The target is a NIPSNAP domain-containing protein from Actinomycetes.

Target sequence: MKEAPEILQLRTYTVRDGLLDEWVERWRSDVVPLRRKWGFEIGGAWVDRERNQFVWLISYKGPGTFEERNAQYWASPERKAAGLDPDDYLLHTEDRTVEQHY

Starting nanobody, numbered sequentially along the chain: EVQLVESGGGVVQPGGSLRLSCAASGFTFSEAKMYWYRQAAGIERELIASISAESSTFYVKSVKGRFTISRDNSENTMYLQMNSLRAEDTGLYYCAKPKGPSFPGYPPGYTLPLYWGQGTLVTVSS

Predicted complex (target, then binder):
Amino acid sequence: MKEAPEILQLRTYTVRDGLLDEWVERWRSDVVPLRRKWGFEIGGAWVDRERNQFVWLISYKGPGTFEERNAQYWASPERKAAGLDPDDYLLHTEDRTVEQHY
Amino acid sequence: EVQLVESGGGVVQPGGSLRLSCAASGFTFSEAKMYWYRQAAGIERELIASISAESSTFYVKSVKGRFTISRDNSENTMYLQMNSLRAEDTGLYYCAKPKGPSFPGYPPGYTLPLYWGQGTLVTVSS
Repeated sequence: MKEAPEILQLRTYTVRDGLLDEWVERWRSDVVPLRRKWGFEIGGAWVDRERNQFVWLISYKGPGTFEERNAQYWASPERKAAGLDPDDYLLHTEDRTVEQHY
Repeated sequence: EVQLVESGGGVVQPGGSLRLSCAASGFTFSEAKMYWYRQAAGIERELIASISAESSTFYVKSVKGRFTISRDNSENTMYLQMNSLRAEDTGLYYCAKPKGPSFPGYPPGYTLPLYWGQGTLVTVSS
């Protein structure tokens, strides 16, 4: 029986000057629990203080697609109620879908 | 067609106040998140404040407590009340609005695309 492939994204966020620690705090308190509630797994998170960047891994195995579940997450009342707009904290985002080789 | 026109800039002494206005047209203003940016000489434009369609506000640390962003949806106008002005507040002040969806988290390589006004100059000098 074929299982849907797990979609794994490497996300790199360039954070506005002076906001990296606040972003990490808000991400940890508001994003992590809700992403997990919606069935996402978080494979790790790191900061690069020289570049003022936040890097993390997020994955989703199903049912349905990563894109469909991500849309549900963003539309959820809980995500809206958090009042966390990434555009206030982030200068640039890069989301790369990657293949696991090990 | 989206148009954003800033006004209210001028010359003021340190500790003084100015009120900037951003007149908007060409889109449904009441539904848009709006931004104030500033640009000092020799540096990139920086976000200083934002206001959501629901009037929820955000300020960067350097202006929090001194500046107040507001909006009047009946006048299609956003404001920035600037108090306790300092020399480092000198610069060209822009209002801005997103061109499309603000933050999808997808696809790769996202930077928030914005419409800009032409800017209004604020000079704080003694």

All structures and binding effects here are computed, not measured, and may be mistaken.

The first variant combines Tyr35Asn in CDR1 with Phe58Arg in CDR2, and computed binding goes down. In the starting design, Tyr35 grazes the target's Asp87 and Asp88, while Phe58 rests against its Asp88 and Tyr89. Arginine might seem suited to such acidic surroundings, but the variant cannot be placed reliably on the target, and either lost ring could be responsible.

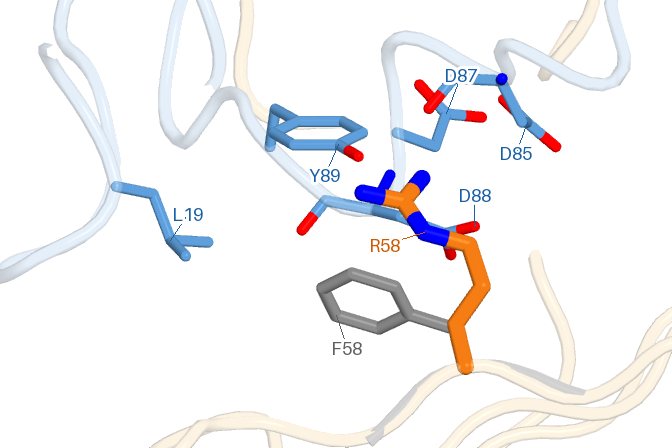
Phe58Arg, overlaid on the earlier pose, with the old side chain gray, the new one orange and target residues, including Asp88 and Tyr89, blue. Each close-up shows one of several predicted models, with close polar atoms joined by dashes; only those that persist from model to model count as bonds in the text.

Pairing Ser50Asn with Phe58Leu, both in CDR2, also lowers computed binding. The small hydroxyl of Ser50 hydrogen-bonds to the target's Asp88, which Phe58 touches too. Both replacements may disturb the fit around this aspartate, though there is no dependable pose to show it.

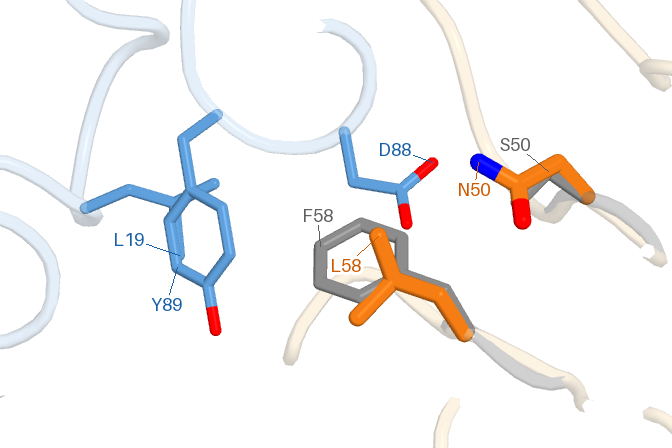
Ser50Asn and Phe58Leu, overlaid on the earlier pose, beside target Leu19, Asp88 and Tyr89.

Tyr106Phe, in CDR3, leaves computed binding about the same. The tyrosine only brushes the target's Asp95, and phenylalanine makes similarly faint contact with Trp74, Thr93 and Asp95. The hydroxyl seems to contribute little, and the replacement is not kept.

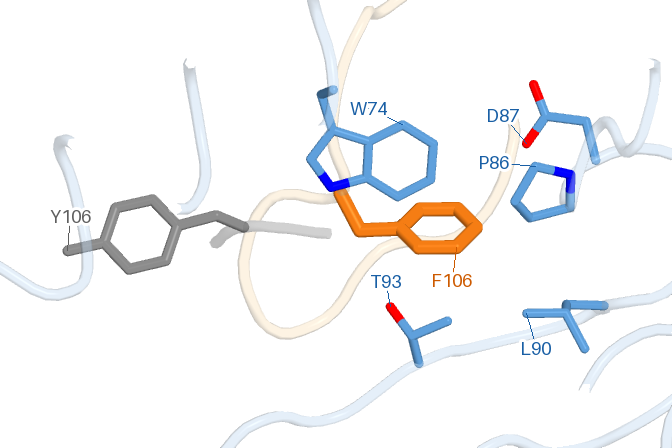
Tyr106Phe, with the old binder overlaid on the new pose, near target Trp74, Pro86 and Thr93.

With Phe58Ile alone, computed binding goes down. Isoleucine is still hydrophobic, but the variant has no well-defined pose. A branched aliphatic group is probably a poor substitute for the flat ring lying against the target's Asp88 and Tyr89.

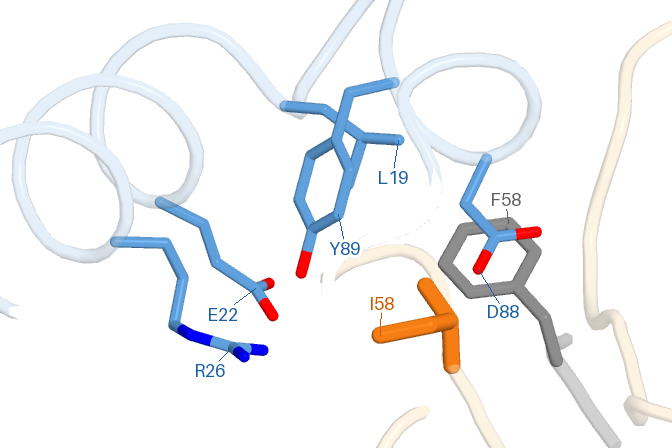
Phe58Ile among target Leu19, Glu22, Asp88 and Tyr89.

The next variant joins Phe58His to Tyr110Trp in CDR3, and computed binding falls. Histidine offers the target's Asp88 and Tyr89 a smaller, more polar ring. Tyr110 holds the target's His92 and Thr93 through its backbone, which a bulkier side chain could displace. Without a trustworthy pose the two effects cannot be separated, and the starting design remains the running best.

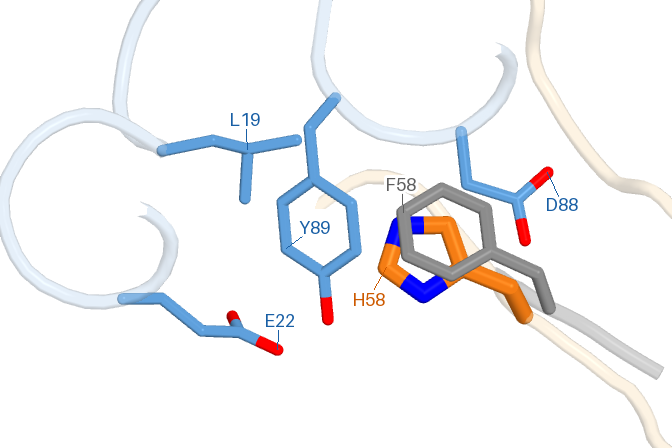
Phe58His beside target Leu19, Glu22, Asp88 and Tyr89.

Pro107Gly, in CDR3, sends computed binding up sharply and becomes the running best. The proline has no consistent contact, and glycine merely skims the target's Glu94 and Asp95. The new hydrogen bonds appear elsewhere in the loop, where both Tyr110 and the backbone of Phe103 now reach the target's Asp87. Releasing proline's backbone constraint plausibly lets the loop settle more closely around that carboxylate.

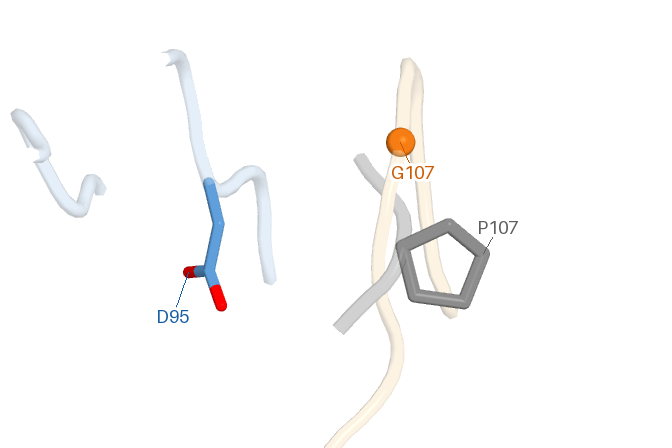
Pro107Gly next to target Asp95.

On this background, Tyr106His makes no appreciable difference to computed binding. Tyrosine's glancing contacts with the target's Asn70 and Asp95 disappear, as does the bond from binder Tyr110 to target Asp87. That bond alone is therefore unlikely to explain the preceding gain. The running best is unchanged.

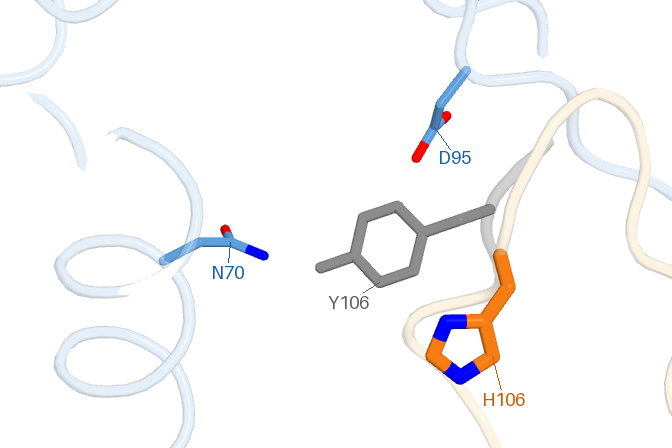
Tyr106His near target Asn70 and Asp95.

Phe103Ser, also in CDR3, brings computed binding down steeply. The phenyl ring sits against the target's Trp74, Pro86, Leu90 and Thr93, a largely nonpolar patch that a small polar side chain is ill equipped to cover. Serine makes no lasting contact, and the bonds from binder positions 103 and 110 to target Asp87 both go, suggesting that the ring also positions the loop.

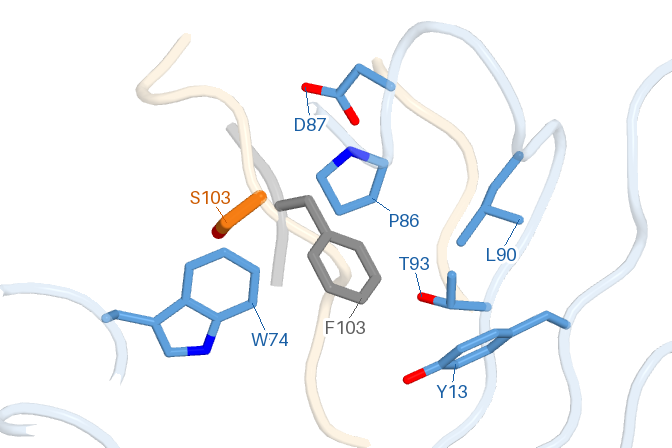
Phe103Ser facing target Trp74, Pro86, Asp87, Leu90 and Thr93.

One residue along, Pro104Phe lowers computed binding. Proline leans on the target's Trp74, and the new ring reaches both Trp74 and Pro86. However, the binder's Phe103 loses its own contact with Trp74, and both it and Tyr110 lose their bonds to target Asp87. The neighbouring rings appear to compete for one surface.

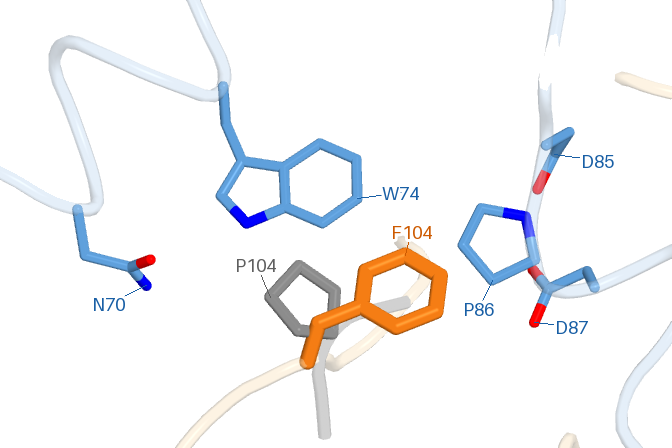
Pro104Phe by target Trp74, Pro86 and Asp87.

Phe58Tyr adds just a hydroxyl, and computed binding goes down a long way. In the running best, Phe58 nestles against the target's Leu19, Asp88 and Tyr89. The hydroxyl may lack room or a bonding partner there, but the variant's placement is too uncertain to tell.

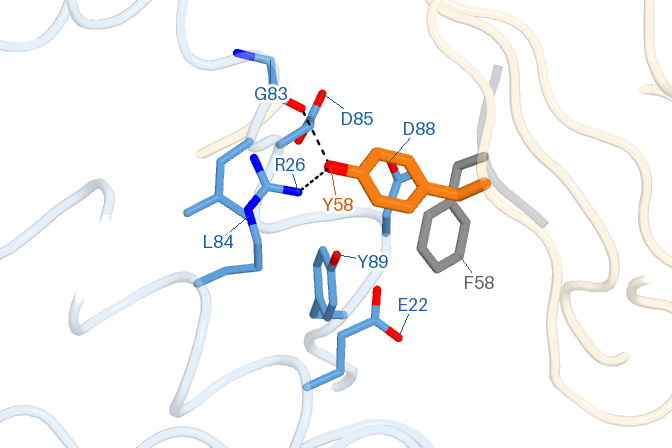
Phe58Tyr with target Glu22, Arg26, Asp85, Asp88 and Tyr89.

When Tyr106Ser and Gly109Asn are made together in CDR3, computed binding goes up, and both are carried forward. Serine gives up the tyrosine's faint contacts, while Asn109 lies against the target's His92, which glycine hardly reaches. The binder's Pro108 also gains a main-chain hydrogen bond with target Asp95, and Tyr110 closes against target Asp87. A better fit along the target's strand is a reasonable explanation, although neither replacement can be credited alone.

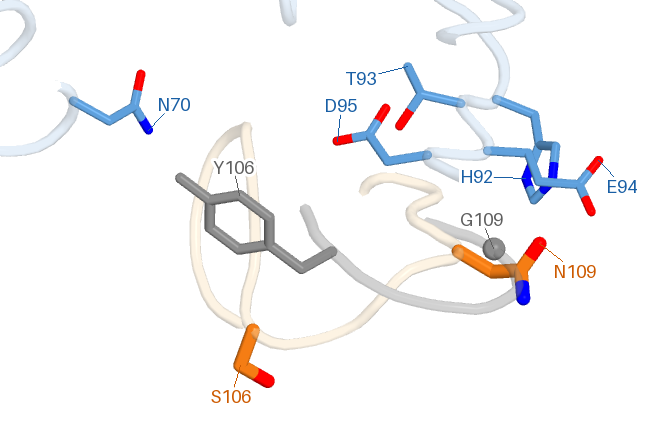
Tyr106Ser and Gly109Asn alongside target Asn70, His92, Thr93, Glu94 and Asp95.

Ser50Ile causes a large drop in computed binding. Isoleucine cannot make serine's hydrogen bond to the target's Asp88, and no reliable pose emerges. Together with the earlier variant containing asparagine here, this suggests a need for a side chain that is small as well as polar.

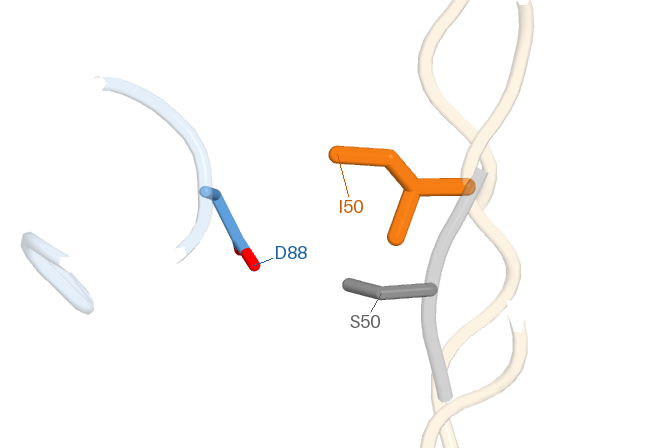
Ser50Ile next to target Asp88.

With Phe103Gly, computed binding falls heavily. The backbone bond to the target's Asp87 survives, but the ring's contacts with Tyr13, Trp74, Pro86, Leu90 and Thr93 vanish. New contacts from binder Lys33 to target Asp85 and binder Pro104 to target Pro86 do not compensate, which points to the ring as this position's main contribution.

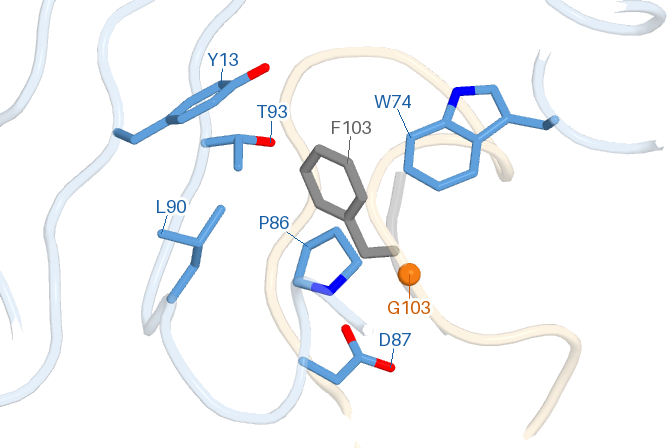
Phe103Gly opposite target Tyr13, Trp74, Pro86, Asp87 and Leu90.

Leu112Tyr, late in CDR3, takes computed binding far down. Like leucine, tyrosine lies against the target's Asp87, and it even adds a hydrogen bond to it. Meanwhile, the binder's Asn109 and Tyr110 lose their close fit against target His92 and Asp87, respectively. The larger side chain may push the loop out of place, costing more than the bond returns.

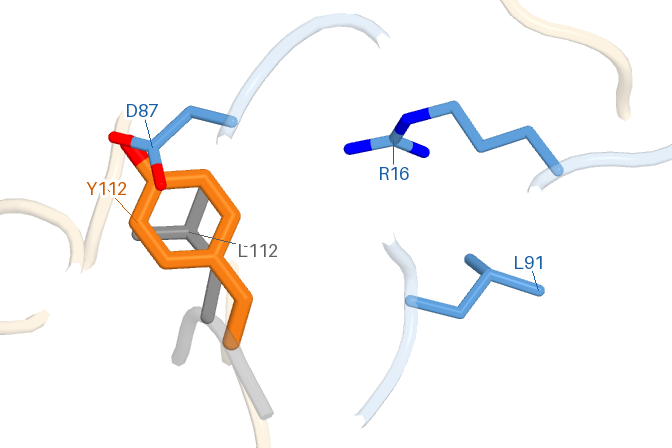
Leu112Tyr near target Arg16, Asp87 and Leu91.

Phe103Val likewise cuts computed binding sharply. Valine is nonpolar but apparently too short for the patch around the target's Trp74, and it holds no stable contact. The binder's Ser102, Pro104 and Asn109 pick up interactions with target Asp87, Pro86 and His92, respectively, without making up the loss.

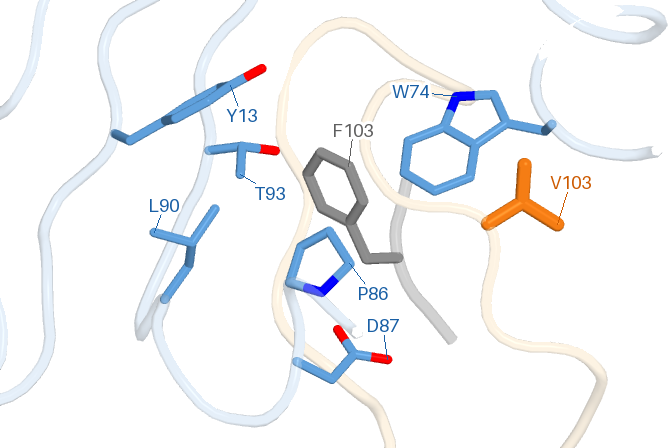
Phe103Val facing target Tyr13, Trp74, Pro86 and Leu90.

For Phe103Thr, computed binding goes down too, though less severely. Threonine also loses the ring's contacts and the backbone bond to target Asp87, while the binder's Pro104 and Asn109 make the same gains as with valine. The contacts do not explain the milder penalty.

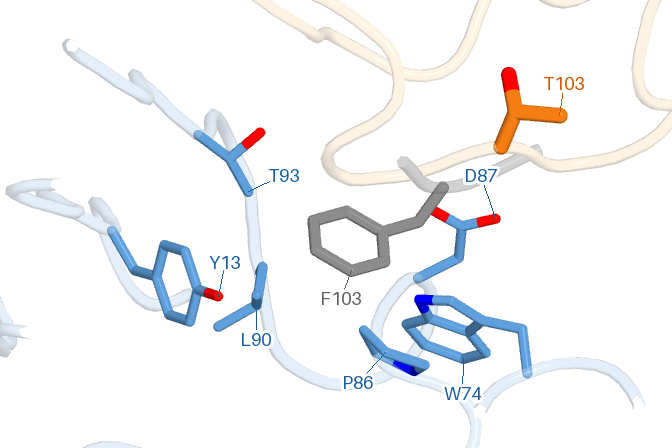
Phe103Thr amid target Trp74, Pro86, Asp87 and Thr93.

Ser102Gly, in CDR3, raises computed binding and joins the running best. Serine and glycine alike only graze the target's Asp87. Elsewhere, binder Asn109 gains a hydrogen bond to target His92, and binder Phe103 loses its contact with target Leu90. As at position 107, the benefit may come from backbone freedom, since the glycine adds no contact of its own.

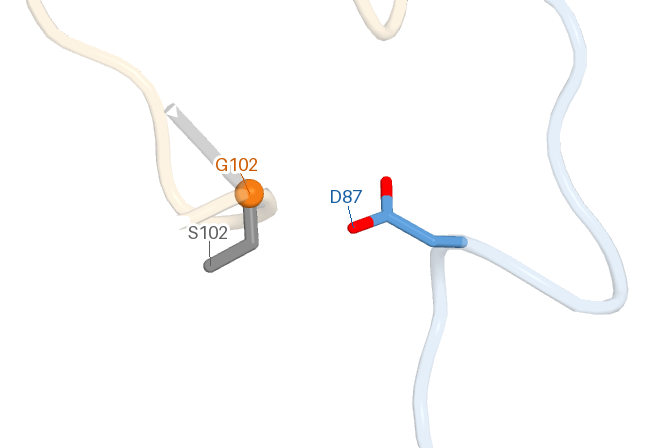
Ser102Gly beside target Asp87.

After Asn109Gln, computed binding stays about level. The longer amide rests on the target's His92 and Glu94 but gives up the hydrogen bond to His92. Backbone bonds form from binder Gly105 to target Arg11 and Asn70, and from binder Gly107 to target Asp95, while binder Pro104 leaves target Trp74. Gains and losses seem to cancel, and Asn109 stays.

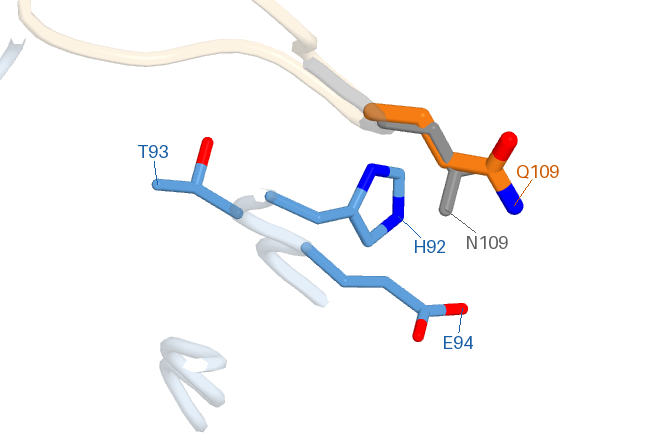
Asn109Gln along target His92, Thr93 and Glu94.

Phe58Tyr, repeated on the current running best, again drives computed binding far down. This time the tyrosine can be placed, and it keeps the contacts with the target's Asp88 and Tyr89 but loses Leu19. That is consistent with a hydroxyl being unwelcome beside this nonpolar residue.

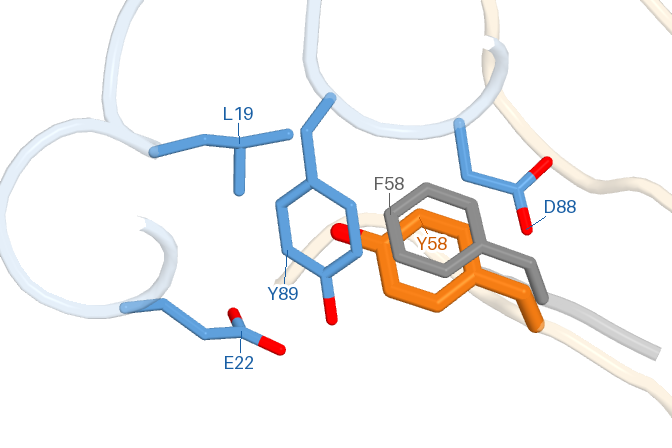
Phe58Tyr near target Leu19, Glu22, Asp88 and Tyr89.

The best design overall carries Ser102Gly, Tyr106Ser, Pro107Gly and Gly109Asn, all in CDR3. Its computed binding is far above that of the start, and its interface is predicted with confidence.

Final sequence: EVQLVESGGGVVQPGGSLRLSCAASGFTFSEAKMYWYRQAAGIERELIASISAESSTFYVKSVKGRFTISRDNSENTMYLQMNSLRAEDTGLYYCAKPKGPGFPGSGPNYTLPLYWGQGTLVTVSS

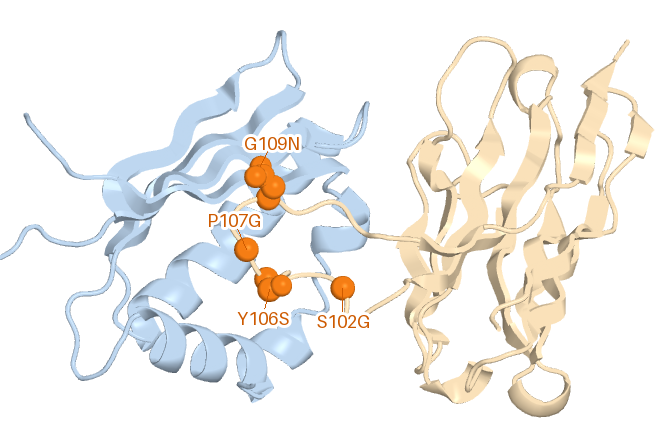
The whole final complex, with the target pale blue, the binder pale orange and the side chains that differ from the start as orange spheres.

The predictions favor a binder anchored by two phenylalanines: Phe58 against the target's Leu19, Asp88 and Tyr89, and Phe103 against its Trp74, Pro86 and Thr93. They also favor partners for the target's cluster of aspartates. Lys33 forms salt bridges with Asp85 and Asp88, the small Ser50 hydrogen-bonds to Asp88, and Tyr110, Leu112 and the Phe103 backbone surround Asp87. The framework's Tyr37 and Leu47 meet target Arg16, although they, like Lys33, are never varied.

Binder residues 108 to 111 follow the target's strand from His92 to Asp95, largely through hydrogen bonds. Modelled binding is best with glycines at 102 and 107, which probably help the loop fit, and with an amide side chain at 109, while position 106 is tolerant. The changes to avoid, on these predictions, are shrinking Phe103, altering Phe58 even by a hydroxyl, enlarging Ser50, and putting bulky rings at 104 or 112, where a new contact comes at the expense of neighbouring ones.